Designing an antibody Fv against a Pantoea Mrr domain protein

The target is the restriction endonuclease type IV Mrr domain-containing protein from Pantoea.

Target sequence: MNSSDQAVISATSFTQAATLLEQSSRAHVQLSWNISGDEFFRLVNLVKQGSEMSIEKEEDVFWLTQK

Starting Fv, numbered sequentially along its heavy (H:) and light (L:) chains: VH: QVQLVQSGAEVKKPGASVKVSCKASGYTFTYDLNSWVRQAPGQGLEWMGWISTIFSITNYAQKLQGRVTMTTDTSTSTAYMELRSLRSDDTAVYYCARQIEEGGEIVHLWGRGTLVTVSS VL: DIQMTQSPSSVSASVGDRVTITCRASQGIETDVAWYQQKPGKAPKLLIYADDDFESGVPSRFSGSGSGTDFTLTISSLQPEDFATYYCQQDDLKGYTFGGGTKVEIK

In silico complex, binder last:
Amino acid sequence: MNSSDQAVISATSFTQAATLLEQSSRAHVQLSWNISGDEFFRLVNLVKQGSEMSIEKEEDVFWLTQK
Amino acid sequence: QVQLVQSGAEVKKPGASVKVSCKASGYTFTYDLNSWVRQAPGQGLEWMGWISTIFSITNYAQKLQGRVTMTTDTSTSTAYMELRSLRSDDTAVYYCARQIEEGGEIVHLWGRGTLVTVSS
Amino acid sequence: DIQMTQSPSSVSASVGDRVTITCRASQGIETDVAWYQQKPGKAPKLLIYADDDFESGVPSRFSGSGSGTDFTLTISSLQPEDFATYYCQQDDLKGYTFGGGTKVEIK
């Protein structure tokens, strides 16, 4: 409950996830769709363009997390 | 122009390990998925797993969990697949496949394959 | 892991025939499937990534369709160079499983 400075959001599409990255969201974002290989490639590129986020995999669930 | 160059054929005994390499020729290694697929003689394609270079993320086929390790070396643009505790039914051609960026487009490349034969 | 069941396992056809290959996922998937062509002794070649992302140089006689659990590759007028084995593949990071393959043979 008190992971205090970080909101948790579920993104249900590539577009929604990309929008959150462009807005410099500091949320802990669950990636809640069937991500294709090309979508993952593009997500990696977007995350790398910003320096504050990372992609993590935890028990077959993918997340955008703040470093 | 870009090619995935795989290491040469190998013959192994049961219980040994094999490490197959896959190097991108003519391209700087980037943030792409490196997939490994194998094909036993006369059989279909079997996905083994993938690795994303940048985030230390791997995903292995459930059947191979515990026996496979995938790694990359960005300084040499090379991906590696190591399969341990080899059995005769691991005899197959092992392919690497990856996405790269070329001219603003995603291009899907396959290596020519590496034959690994496991026999006593 | 999602299982991909491909049918038929082989088809015997003549040049000019319409050939349809189906692929069924064991669970509904939100993404389309990828389709590959493989000739003996060669690596697989990607034909269709998703319904509308054709790889460069793929003839227009190849088309893919479907959603949910049922997916189809159609060759509208079979050509001599199309005799090969075709595979579907689920395009989902959680598991990239292949169908069992369909061998297209000369009648």

All structures and effects on binding described here are computed predictions, not measurements.

1. What does H:S52→L + H:I106→Y do to the starting design, our first reference? The modelled interface deteriorates. H:S52 rests against target F40, and H:I106 against target D38, F41 and R42, but the mutant cannot be placed reliably. The larger side chains may crowd this helix, though neither can be blamed separately.

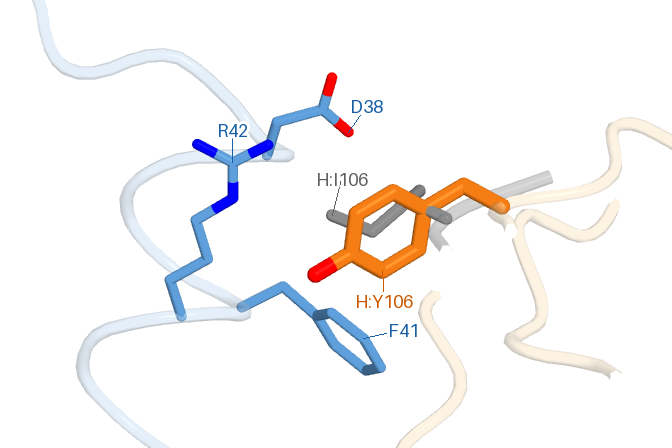
H:I106→Y beside target D38, F41 and R42, with the old side chain gray, the new one orange and target residues blue. The close-ups each come from a single predicted structure, whose polar contacts are dashed; the text goes by what most predictions agree on, which may be fewer bonds.

2. How does H:L33→G fare? The modelled interface deteriorates. The leucine covers target G37 and F40, and with glycine no dependable binding arrangement emerges. Losing nonpolar cover for the aromatic ring is a likely cause.

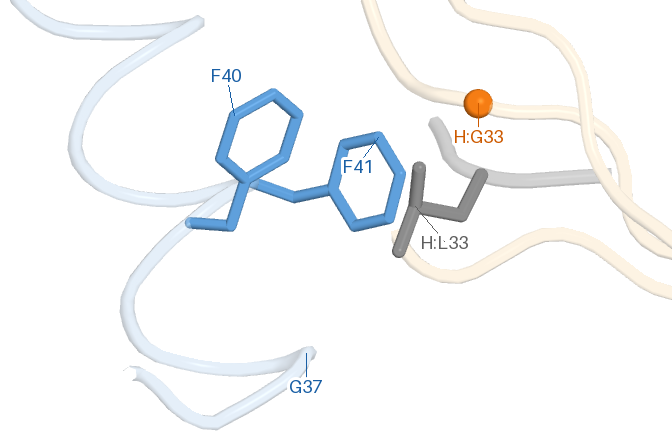
H:L33→G with target G37, F40 and F41.

3. What happens with H:S52→R? The modelled interface deteriorates sharply. Serine lies against target F40, whereas the mutant's position on the target is uncertain. A long, charged side chain probably suits this hydrophobic spot poorly.

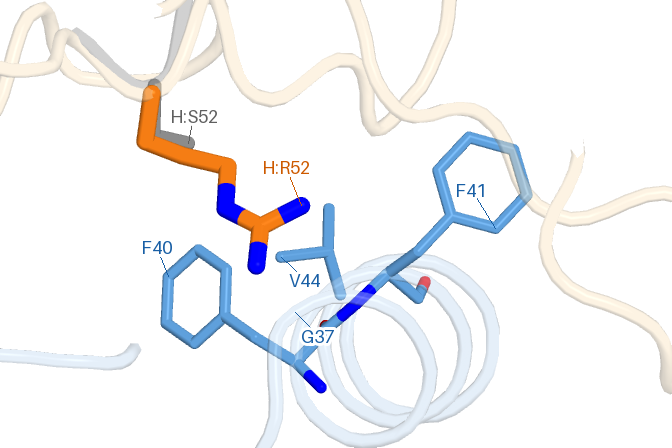
H:S52→R, laid onto the reference pose, near target G37, F40, F41 and V44.

4. What comes of H:F55→L? The modelled interface improves, and this mutant becomes the reference. Phenylalanine meets target V44, V47, S54 and I55; leucine keeps V44 and I55 and reaches F40. H:W50 also gains target F40 and H:I54 gains V44, while H:S52 loosens from F40, H:I57 leaves I55 and L:Y49 loses its hydrogen bond to G37. The smaller hydrophobe seems to let the loop settle around target F40 and V44.

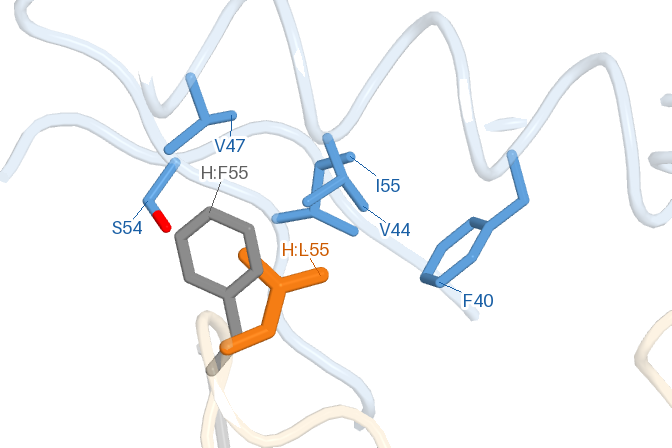
H:F55→L among target F40, V44, V47, S54 and I55.

5. What is the effect of H:I106→P + L:D91→E? The modelled interface deteriorates greatly. In the reference, H:I106 lies across target D38, F41 and R42, while L:D91 touches S36 and hydrogen-bonds to the G37 backbone. The mutant has no trustworthy placement. Proline may distort its loop, glutamate may be too long, or both.

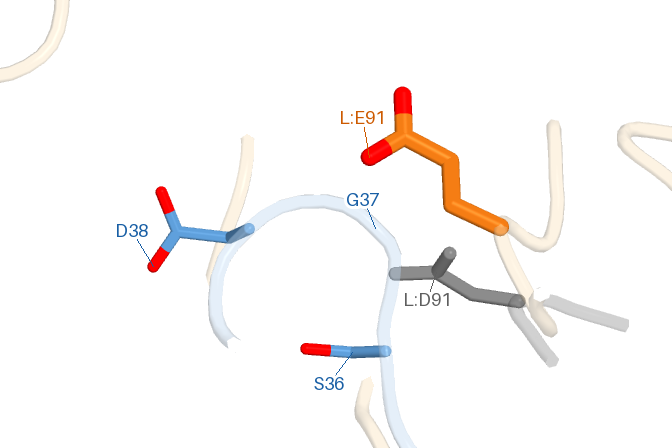
L:D91→E with target S36, G37 and D38.

6. How about L:Y49→G + L:D91→E? The modelled interface deteriorates. Glycine gives up the tyrosine's packing on target D38 and its hydrogen bonds to S36 and the D38 backbone. Glutamate only grazes target I35, S36 and G37, without aspartate's hydrogen bond. L:D51 also ends up near target D38, so repulsion between acids may add to these losses.

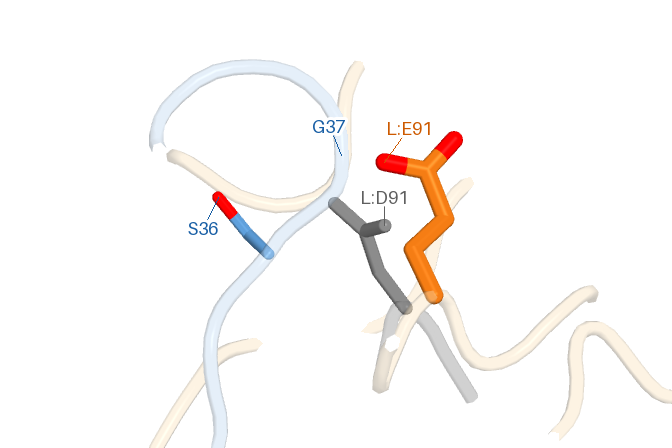
L:D91→E next to target S36 and G37.

7. What does L:D91→S do? The modelled interface deteriorates severely. Serine bonds to target G37 only backbone to backbone and drops the S36 contact, and H:Q99 loses its own bond to G37. Target G37 begins a helix, where free backbone NH groups welcome a negative charge, which may explain the preference for aspartate.

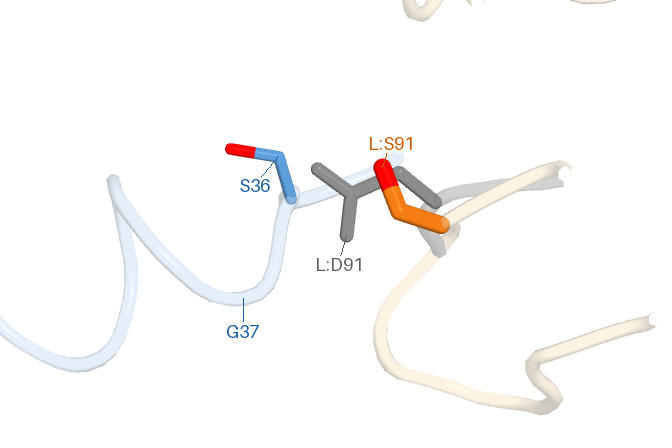
L:D91→S beside target S36 and G37.

8. Where does L:Y49→F + L:D92→L lead? The modelled interface deteriorates. Phenylalanine still lies against target D38 but lacks the hydroxyl that bonds to S36 and the D38 backbone. Leucine retains the contact with target N34, and L:D91 adds a backbone bond to G37. The cost could come from the missing hydroxyl or from placing a hydrophobe beside polar N34.

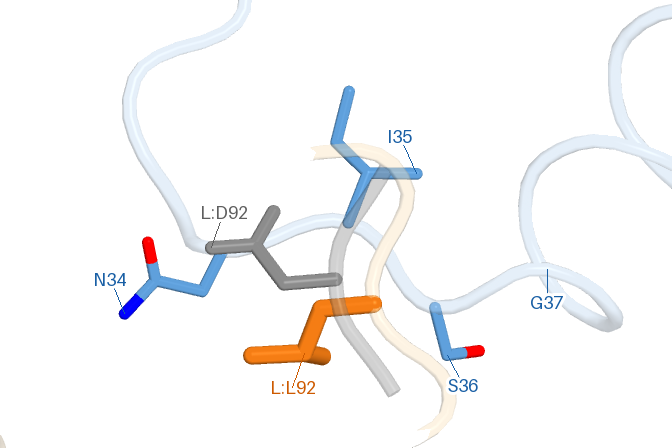
L:D92→L with target N34, I35, S36 and G37.

9. What follows from H:Q99→K? The modelled interface holds about level, and the reference stays. Glutamine hydrogen-bonds to target D38 and the G37 backbone; lysine forms a salt bridge with D38 and leans on G37, and both touch F41. Elsewhere, H:E101 gains a hydrogen bond to target N45 and L:D92 leaves N34. The gains and losses appear to cancel.

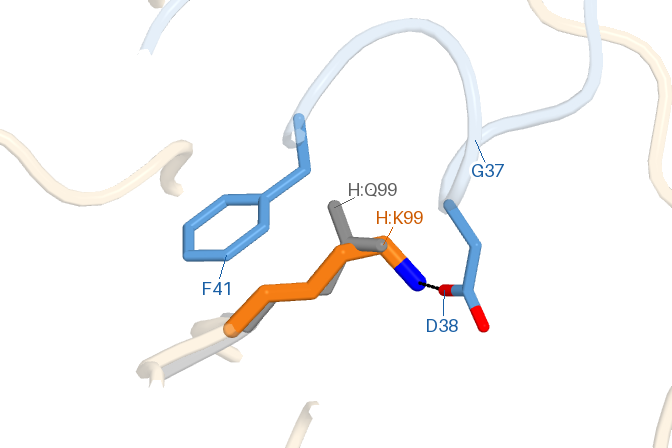
H:Q99→K near target G37, D38 and F41.

10. How does H:S52→G + L:T31→S turn out? The modelled interface deteriorates steeply. In the reference, H:S52 just brushes target F40 and L:T31 sits against N34; the mutant yields no reliable complex. Such modest contacts hardly explain the drop, though glycine might make the heavy-chain loop too flexible.

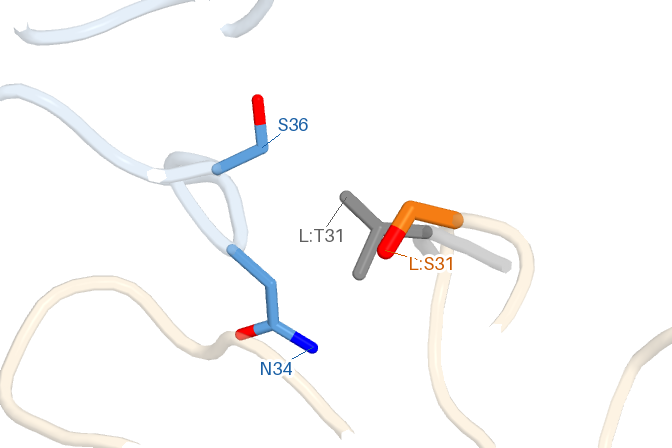
L:T31→S, laid onto the reference pose, with target N34 and S36.

11. What happens with H:S56→T + L:L93→V? The modelled interface improves, and both substitutions enter the reference. Neither H:S56 nor H:T56 holds a lasting target contact. Valine, like leucine, bonds backbone to backbone with target I35 and nestles against I35, F40 and F62. Hydrogen bonds form from H:N59 to target K57 and from L:Y49 to the G37 backbone, while H:E101 loses a salt bridge to R42. The β-branched side chains may steady their loops, but their contributions cannot be separated.

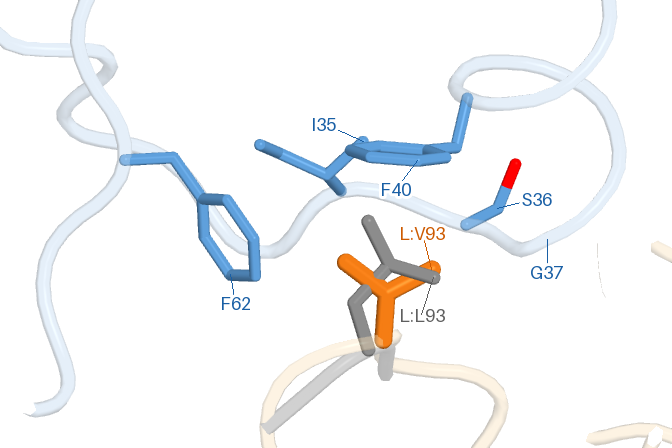
L:L93→V among target I35, S36, G37, F40 and F62.

12. What comes of L:F54→I? The modelled interface is essentially unchanged, so the reference stands. Neither side chain consistently reaches the target, which probably explains the tolerance. H:D32 loses its contact with target V44 at no evident cost.

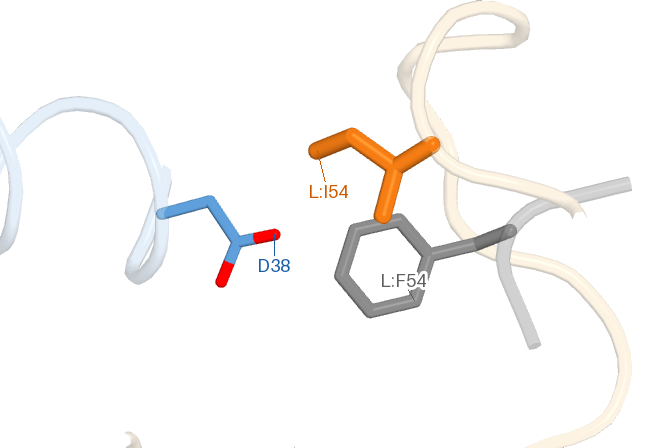
L:F54→I and target D38, with the reference binder laid onto the mutant's pose.

13. What does L:Y49→F do alone? The modelled interface stays much the same, and tyrosine is retained. Hydrogen bonds to the target G37 and D38 backbones vanish and the ring only skims D38, while H:E101 regains its salt bridge to R42. The hydroxyl thus seems dispensable here. That casts suspicion on L:D92→L in mutant 8, although the reference has since changed.

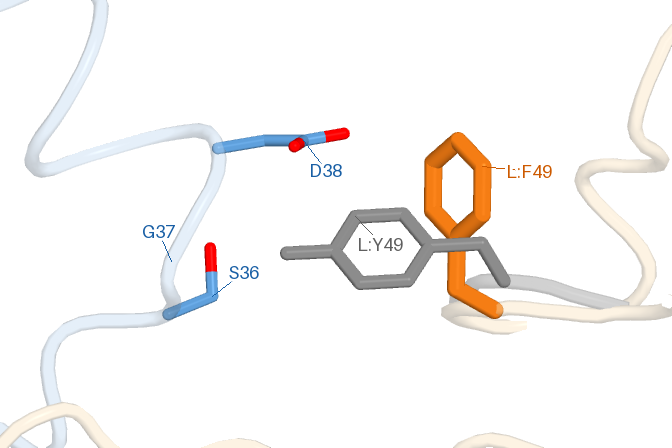
L:Y49→F beside target S36, G37 and D38.

14. How does L:V93→Q fare? The modelled interface deteriorates sharply. Glutamine keeps the backbone bond to target I35 and the contacts with I35, F40 and F62, but burying a polar amide among these hydrophobes is probably costly. Elsewhere, H:D32, H:I57 and L:K94 part from target V44, E56 and F62 respectively, while H:Y31 gains K48.

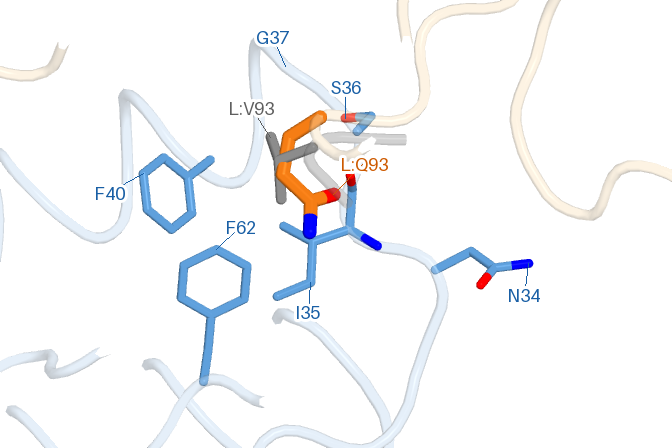
L:V93→Q with target N34, I35, S36, G37, F40 and F62.

15. What is the effect of H:T30→D + H:I54→F? The modelled interface is about as good as before, and neither substitution is kept. Aspartate turns a glancing contact with target K48 into a salt bridge, and phenylalanine adds V47 to isoleucine's V44 and K48. Target R42 gains a salt bridge from H:E101 and a hydrogen bond from the H:G104 backbone. The contacts do not explain why these additions bring no benefit.

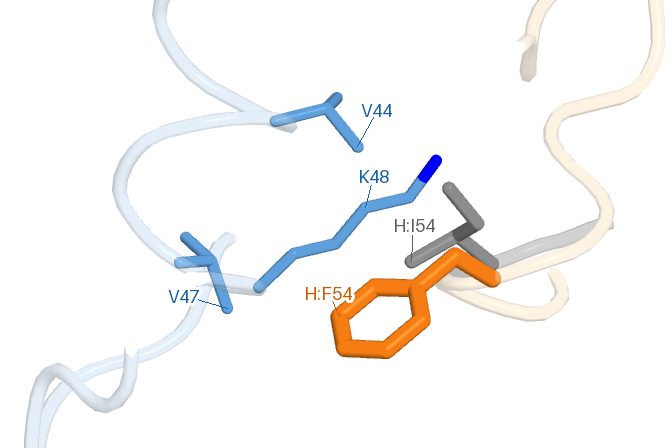
H:I54→F near target V44, V47 and K48.

The best design overall is mutant 11, carrying H:F55→L + H:S56→T + L:L93→V. Its modelled interface improves greatly on the start and is predicted with moderate confidence.

Final sequence: VH: QVQLVQSGAEVKKPGASVKVSCKASGYTFTYDLNSWVRQAPGQGLEWMGWISTILTITNYAQKLQGRVTMTTDTSTSTAYMELRSLRSDDTAVYYCARQIEEGGEIVHLWGRGTLVTVSS VL: DIQMTQSPSSVSASVGDRVTITCRASQGIETDVAWYQQKPGKAPKLLIYADDDFESGVPSRFSGSGSGTDFTLTISSLQPEDFATYYCQQDDVKGYTFGGGTKVEIK

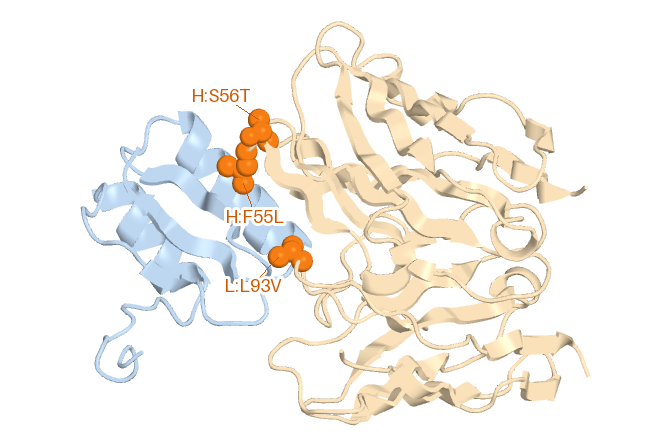
The final complex, with the target pale blue, the binder pale orange and the side chains that differ from the start as orange spheres.

The predictions favor nonpolar cover for the target's hydrophobic patch of I35, F40, V44, V47, I55 and F62. H:L33, H:W50, H:I54, H:L55 and L:V93 provide it. Leucine is preferred to phenylalanine at H:55, and an aliphatic side chain to glutamine at L:93, whose backbone also bonds to target I35.

They also favor polar partners where the target helix begins, at G37 and D38: aspartate at L:91, glutamine or lysine at H:99, and a tyrosine or phenylalanine ring alongside at L:49. H:H108 bonds to target D38, and H:I106 covers D38, F41 and R42.

The predictions argue against glycine at H:33, arginine at H:52, serine at L:91 and glutamine at L:93. On the weaker evidence of paired substitutions, they also discourage other replacements of H:S52, tyrosine or proline at H:106, glycine at L:49, glutamate at L:91 and leucine at L:92.